Biochemist: The target is an SRPBCC domain-containing protein from Aestuariibaculum.

Target sequence: MLQRVNFKVEISAEKSKVWEVLWGAETYPKWTKVFSEDSQVKTDWQEGSKALFVNGEGSGMVSRIYKRVTNEFMGIEHLGMLEKGIELPPDEKTKDWLGAKEDYTLTKVNGLTTLEVGLDTAEEYQLYFEKTFVEALQIVKELSENS

Starting minibinder sequence: MAAFIAKMQLILEALHSGDDTLRRMARAMLEILRRIAESGGPDSEENRRARREFRRLYRRMLRYMRRRRRRR

Computed backbone of the complex, before any changes:
């Protein structure tokens, strides 16, 4: 059963700078490396587009950018799994993950940018993400404030 | 982050399988994730060691699952 976990960080930089750090080709791997050293993404980040997230073992996720408001919101929904570039058919074990969301929201509050992340995840992984996403978002903050 | 979610989904598949080897690997991997969460961040030697252990066990599990899936 999926549960929603949420994370928030305040960043002393413009929303557009934070947006560039989150989704830029050079910076995306820097902050996501906390989760996986060998992650790659193939997408144009446009609303409606497919996004292919692949690790170095050839496993991955087929996703879609279900909503994009530049400098404000990036919504990613996970549609299925990849093996060696091939989308796997859904089965009974993967049905619970279909439509799981990974949502990024930027707002300006009191002269700062607030980045909120909402993630649908299995209960078994809640503690892991509560610790590791904080680490990832600290990297986003540092990259945004120092360049 | 979704590439890591794919790993997590495979661990859950293994955990709920009817295969004792897969279930044991999945439980060990979940324990490693707990150790990572409790280890004080990516700069600690404990964290780095646990991440290396996770990577090794994940690769072993994946090879086992791929062989099992192609058996049919």
């Amino acid at each position: 059963m999926l549960q929603r976990v949420n994370f928030k960080v305040e960043i002393s930089a413009e929303k557009s700078k934070v947006w560039e750090v989150l989704w830029g080709a050079e910076t995306y791997p820097k902050w996501t490396k906390v989760f996986s050293e060998d992650s790659q993404v193939k997408t144009d980040w446009q609303e409606g587009s497919k996004a292919l997230f692949v690790n170095g073992e050839g496993s991955g996720m087929v996703s879609r950018i279900y909503k994009r408001v530049t400098n404000e919101f990036m919504g990613i929904e996970h549609l299925g799994m990849l093996e060696k570039g091939i989308e796997l058919p859904p089965d009974e074990k993967t049905k619970d993950w279909l439509g799981a969301k990974e949502d990024y929201t930027l707002t300006k509050v009191n002269g700062l940018t607030t980045l909120e992340v909402g993630l649908d995840t299995a209960e078994e992984y809640q503690l892991y993400f509560e610790k590791t996403f904080v680490e990832a978002l600290q990297i986003v903050k540092e990259l945004s404030e120092n360049s | 982050m979704a590439a890591f979610i794919a790993k997590m989904q495979l661990i859950l598949e293994a955990l709920h399988s009817g295969d004792d080897t897969l279930r044991r690997m999945a439980r060990a991997m979940l324990e490693i994730l707990r150790r990572i969460a409790e280890s004080g961040g990516p700069d600690s030697e404990e964290n780095r060691r646990a991440r290396r252990e996770f990577r090794r066990l994940y690769r072993r599990m994946l090879r086992y699952m791929r062989r099992r899936r192609r058996r049919r």

Structural biologist: Every structure and binding outcome here is a prediction from a modeled interface, not a measurement.

Biochemist: What does P42G do?

Structural biologist: Predicted binding is weaker. The binder's Pro42 sits in a loop and rests against the target's Glu135, which glycine hardly reaches. The binder also loses Leu12's contact with target Trp97 and Arg51's hydrogen bond to the backbone of target Val34. Removing the ring probably costs both contact surface and loop rigidity. We keep the parent sequence.

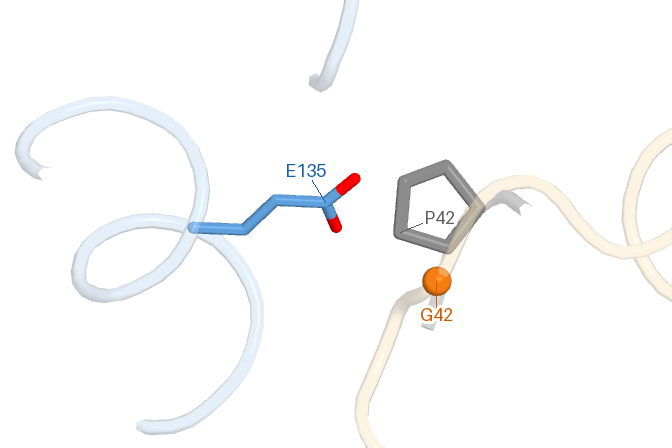
P42G beside target Glu135, with the old side chain in gray, the new one in orange and target residues in blue. Throughout, dashed lines are the polar contacts of just the one model drawn; the text follows the consensus of the predictions, so the two can differ.

Biochemist: What about F4Y, in the binder's first helix?

Structural biologist: It weakens predicted binding. Phe4 nestles among the target's Phe35, Ser36, Tyr128 and Phe129, while tyrosine keeps only Phe35 and Tyr128. The backbone hydrogen bond from binder Met1 to target Tyr28 goes too. This largely aromatic site may have little room for an added hydroxyl, and the edit is dropped.

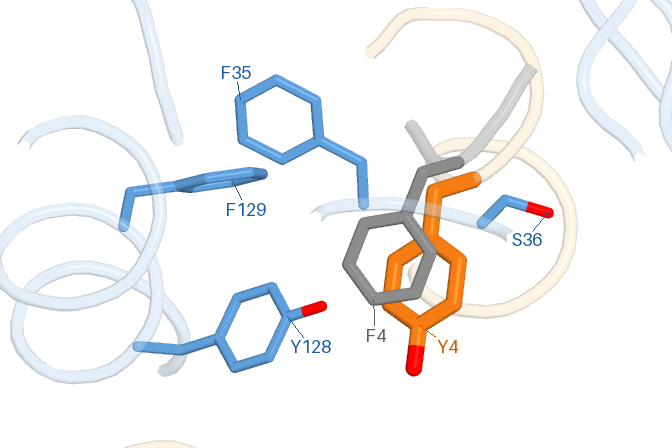
F4Y with target Phe35, Ser36, Tyr128 and Phe129.

Biochemist: And F4M+L15F+R59M+L62A?

Structural biologist: The prediction is weaker binding, so the parent sequence stays. Like tyrosine, Met4 loses the target's Ser36 and Phe129, and Phe15 makes no lasting contact. In the binder's third helix, Met59 gives up arginine's salt bridge to target Glu57, and Ala62 no longer reaches that residue. Any of these edits could contribute.

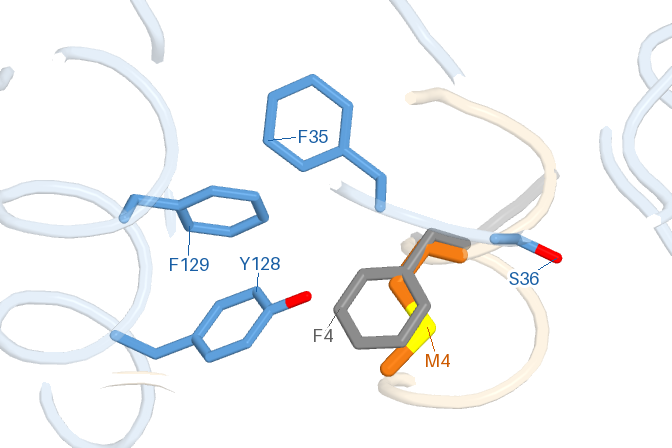
F4M with target Phe35, Ser36, Tyr128 and Phe129.

Biochemist: How does F4H+A6V+Y58H+R59K fare?

Structural biologist: Modeled binding comes out weaker. His4 touches target Phe35 and hydrogen-bonds to its backbone, but leaves Tyr128 and Phe129. His58 loses tyrosine's contact with target Glu57 and its hydrogen bond to Ser59. Val6 does reach more of the target, adding Ser59 and Met81, and Lys59 preserves the Glu57 salt bridge. The losses seem to outweigh the gains, and none of these edits is kept.

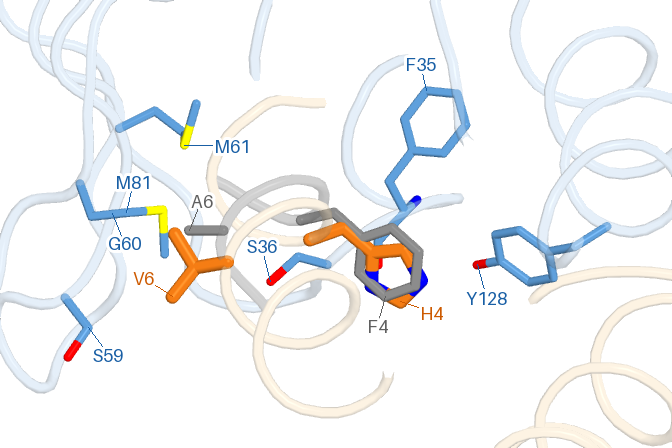
F4H and A6V with target residues including Phe35, Gly60, Met81 and Tyr128.

Biochemist: What happens with L33Y, in the second helix?

Structural biologist: Predicted binding is far weaker, and the edit is discarded. The binder's Leu33 lies against the target's Tyr125 and Tyr128. With tyrosine there, the binder cannot be placed reliably, so I can't describe new contacts. A larger, rigid ring may simply not fit against those target rings.

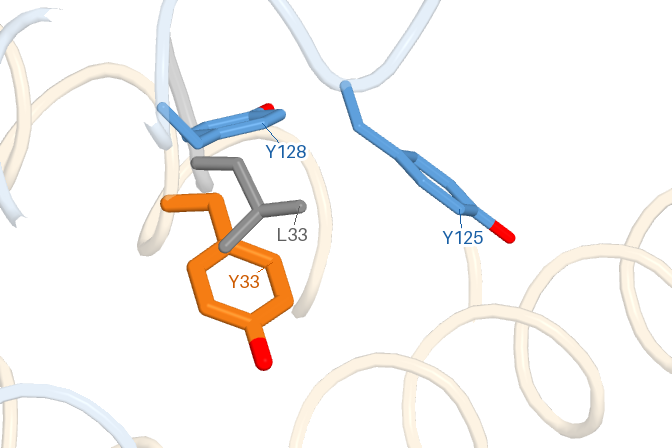
L33Y with target Tyr125 and Tyr128.

Biochemist: Take F4Y+A6E+L12M+L30F.

Structural biologist: That set is also expected to bind much more weakly, with no trustworthy arrangement of the complex, and it is set aside. F4Y is already unfavorable alone. A6E puts a charge where a small methyl group meets target Gly60, while the other edits alter leucines that touch target Tyr125. I can't divide the blame among them.

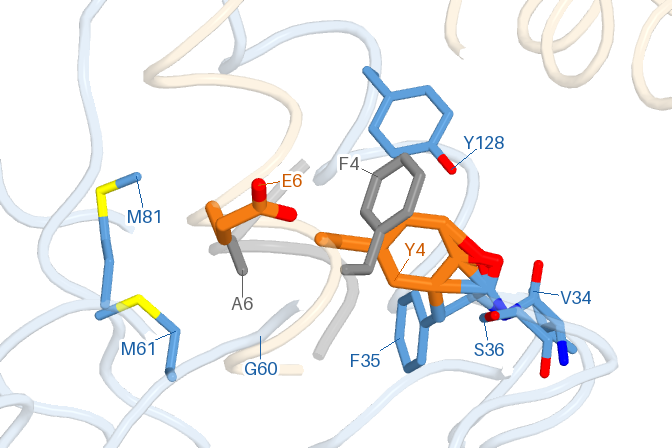
F4Y and A6E with target residues including Phe35, Gly60, Met61 and Tyr128.

Biochemist: What about A37N by itself?

Structural biologist: Binding is much weaker in the prediction, and the binder's position becomes uncertain. Its Ala37, in the second helix, sits against target Leu127. Asparagine is larger, polar and less suited to a helix, any of which could spoil a close nonpolar contact. Alanine stays.

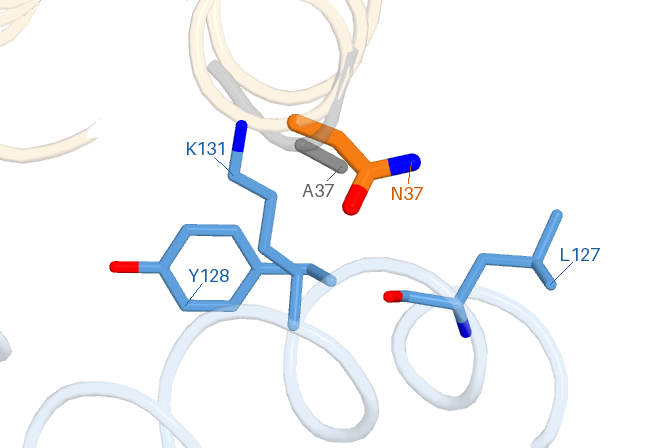
A37N with target Leu127, Tyr128 and Lys131.

Biochemist: And L12M on its own?

Structural biologist: Weaker predicted binding. From the binder's first helix, Leu12 touches the target's Trp97, Glu124 and Tyr125. Methionine keeps Glu124 and Tyr125 but loses the tryptophan. Both side chains are hydrophobic, so shape probably makes the difference. The parent sequence is unchanged.

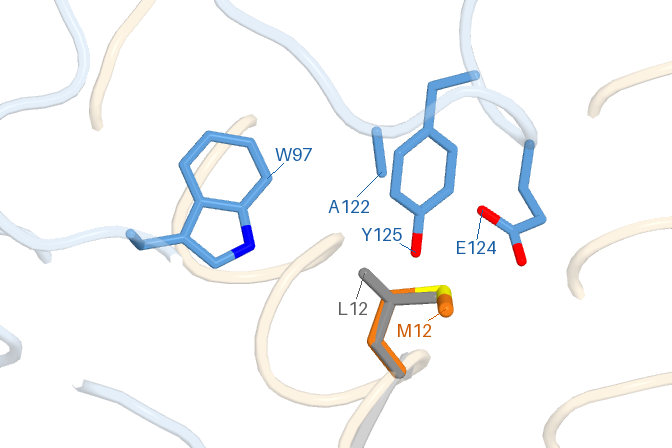
L12M with target Trp97, Ala122, Glu124 and Tyr125.

Biochemist: What comes of A2E+L33V+R55E+R59E?

Structural biologist: Predicted binding is far weaker, with no dependable placement, so these edits are dropped. In the parent sequence, Arg55 and Arg59 form salt bridges with the target's Glu37 and Glu57, and glutamates would be expected to repel those partners. A2E adds charge beside target Phe53 and Met61, and L33V shortens a side chain that meets target Tyr125 and Tyr128. Each is a plausible cause, but none is isolated.

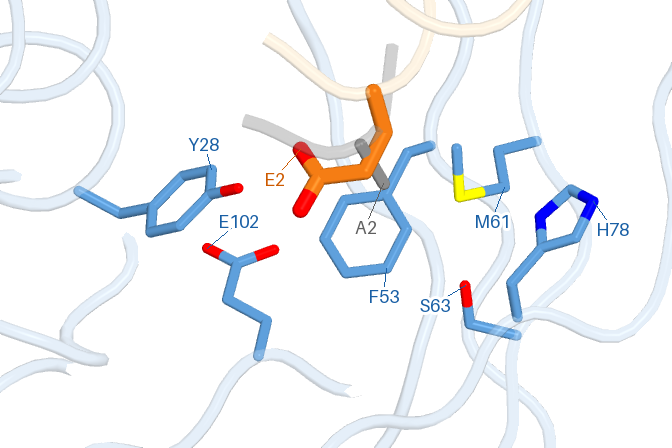
A2E with target residues including Phe53, Met61, His78 and Glu102.

Biochemist: How about E13S+L30F+R55I+R69K?

Structural biologist: Predicted binding is about the same. Ser13 removes a negative charge near target Asp91 but mostly loses contact with Lys93. Phe30 adds target Glu124 to its Tyr125 contact. Ile55 trades the salt bridge with target Glu37 for a contact with Glu57, and Lys69 stays clear of the target. Binder Gln9 also loses its hydrogen bond to target Trp97. Gains and losses may cancel, and the parent sequence stands.

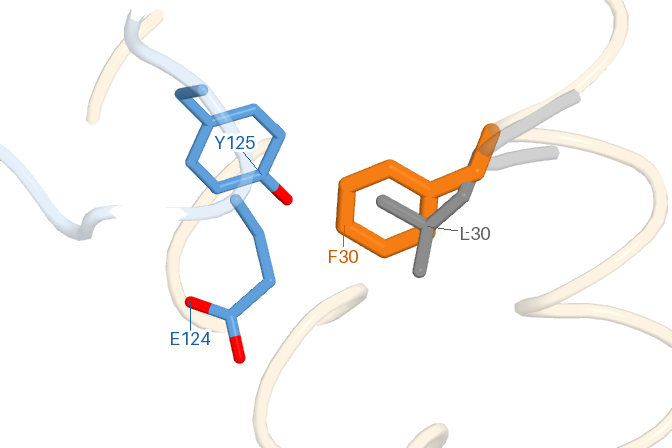
L30F with target Glu124 and Tyr125.

Biochemist: What does L12I give?

Structural biologist: The model predicts weaker binding. Isoleucine keeps target Tyr125 but loses Trp97 and Glu124, and binder Ile5 also parts from Trp97. Branching nearer the backbone may shorten its useful reach. As with methionine, the loss of the tryptophan contact is a likely cost, and the edit is not kept.

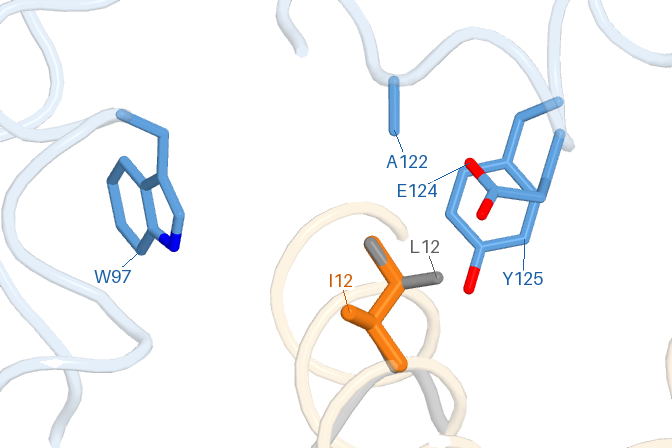
L12I with target Trp97, Ala122, Glu124 and Tyr125.

Biochemist: And Q9V, also in the first helix?

Structural biologist: Predicted binding is stronger. Gln9 touches the target's Met81 and Trp97 and hydrogen-bonds to the tryptophan. Valine gives up that bond, keeps both contacts and adds target Thr94. A compact nonpolar group apparently suits this patch better than a flexible amide. Q9V joins the parent sequence.

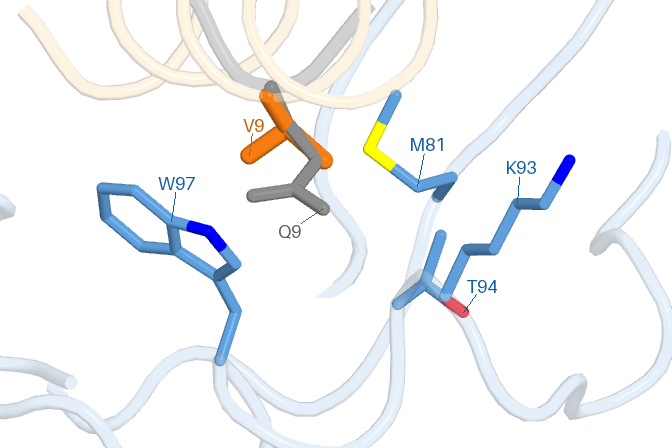
Q9V with target Met81, Lys93, Thr94 and Trp97.

Biochemist: What happens with P42Y?

Structural biologist: It strengthens predicted binding. Where proline only rests on target Glu135, tyrosine reaches Lys33 and Val34, hydrogen-bonds to Glu37, and makes a backbone hydrogen bond with Glu135. In exchange, binder Arg51 loses its links to target Val34 and Glu135, and binder Arg55 its salt bridge to Glu37. Taken with the glycine result, this suggests the loop benefits from a side chain that covers more target surface. P42Y is carried forward.

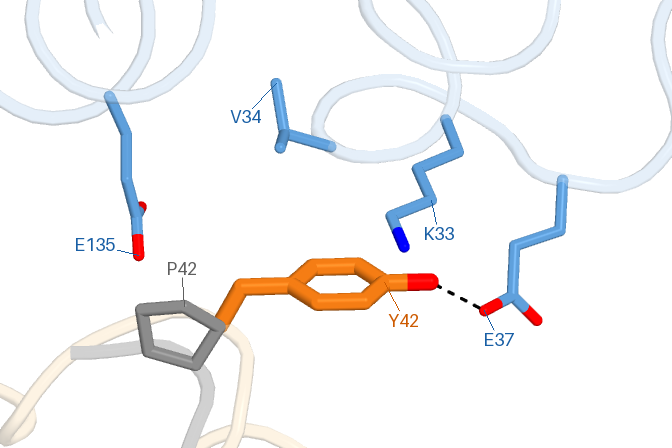
P42Y with target Lys33, Val34, Glu37 and Glu135.

Biochemist: What about I5Y+I11T+L12H+G41P?

Structural biologist: Together they give stronger predicted binding and enter the parent sequence. Tyr5 keeps isoleucine's contacts with the target's His78 and Trp97, adds Met61, Ala100 and Leu119, and hydrogen-bonds to the backbone of Asp120. His12 stays against target Trp97, unlike methionine or isoleucine, and hydrogen-bonds to it, with a backbone hydrogen bond to Tyr125 as well. Thr11 and Pro41 only graze the target, though neighboring binder Gly40 gains a backbone hydrogen bond to target Lys131. Binder Ala3 and Lys7 lose some contact with target Asn55. Tyr5 and His12 look like the main contributors, but this step doesn't separate the edits.

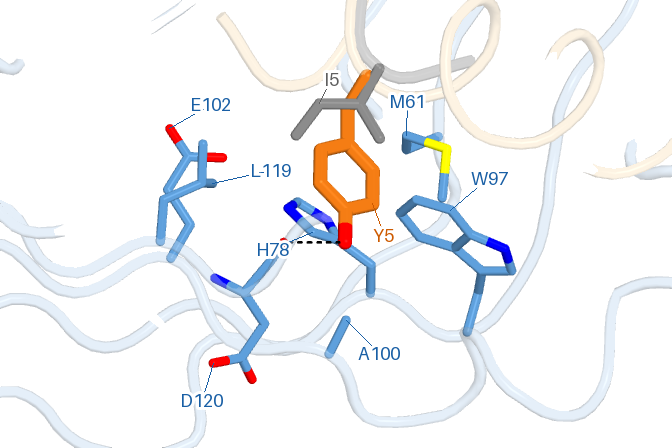
I5Y with target residues including Met61, His78, Trp97, Leu119 and Asp120.

Biochemist: How does R55H turn out?

Structural biologist: Modeled binding is essentially unchanged. By now the binder's Arg55 only brushes target Glu57, and histidine only brushes Phe35, so there seems little to lose. Elsewhere, binder Ala2 regains target Met61, while binder Lys7 loses a salt bridge with Glu57. Arginine stays.

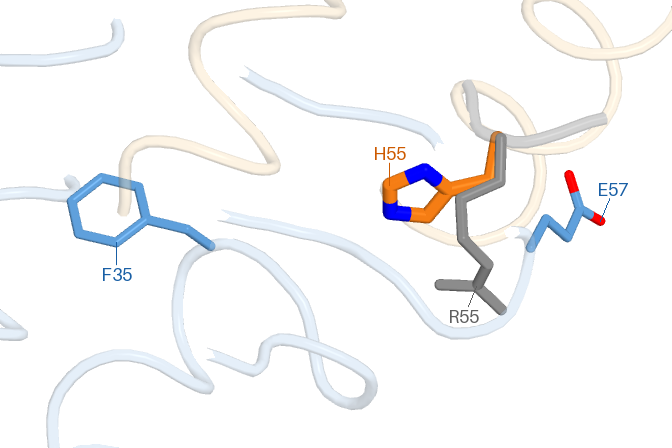
R55H with target Phe35 and Glu57.

Biochemist: And A14G?

Structural biologist: There is no real change in predicted binding. Neither residue holds a contact with the target from this spot in the first helix. Other contacts shift, with binder Tyr58 returning to target Glu57 and Ser59, and binder His12 easing off Tyr125, but they bring no net benefit. The edit is not adopted.

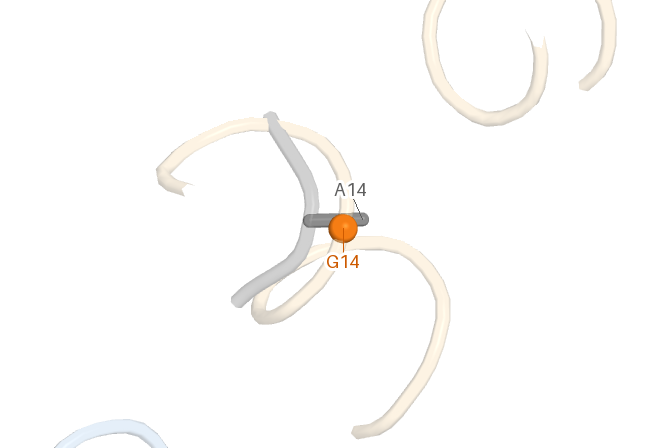
A14G, with no target residue close enough to be drawn.

Biochemist: Which design comes out best overall?

Structural biologist: The one carrying I5Y+Q9V+I11T+L12H+G41P+P42Y. Its predicted binding is far stronger than the starting design's, and its interface is modeled with confidence.

Final sequence: MAAFYAKMVLTHEALHSGDDTLRRMARAMLEILRRIAESGPYDSEENRRARREFRRLYRRMLRYMRRRRRRR

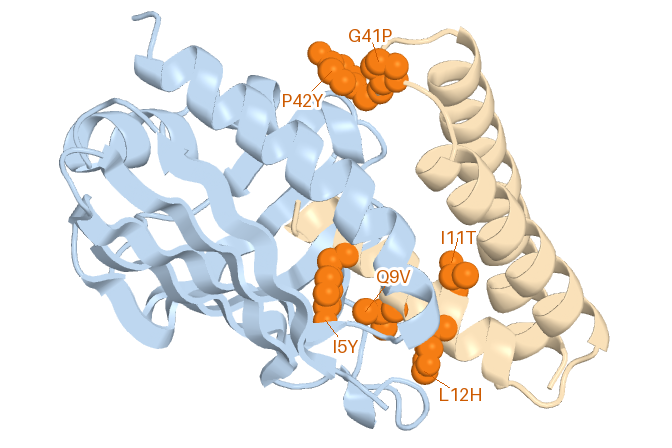
The whole final complex, with the target in pale blue, the binder in pale orange and side chains that differ from the start as orange spheres.

Biochemist: So what does this target want from a binder?

Structural biologist: The predictions favor a first helix fitted closely to the target's aromatic and nonpolar surface. Binder Met1 and Phe4 meet target Phe35 and its aromatic neighbors, and binder Met8 lies against Tyr125 and Phe129. Around target Trp97, they favor a compact nonpolar valine at binder position 9 and, as part of a combined edit, tyrosine at 5 and histidine at 12, rings that can also hydrogen-bond.

In the second helix, they favor leucine at 33 against target Tyr125 and Tyr128, and a small alanine at 37 against Leu127. Loop position 42 does best with tyrosine, spanning target Lys33, Val34 and Glu135. In the third helix, Arg59 and Arg66 pair with the target's Glu57 and Glu83, though their individual worth is untested. Binder positions 14 and 55 appear more forgiving in the final design.

The predictions argue against replacing Phe4, against bulk at 33, a larger polar residue at 37, glycine at 42, and side chains at 12 that lose target Trp97. Less certainly, since those edits come only in groups, they discourage acidic residues at binder positions 2 and 6 or facing the target's glutamates.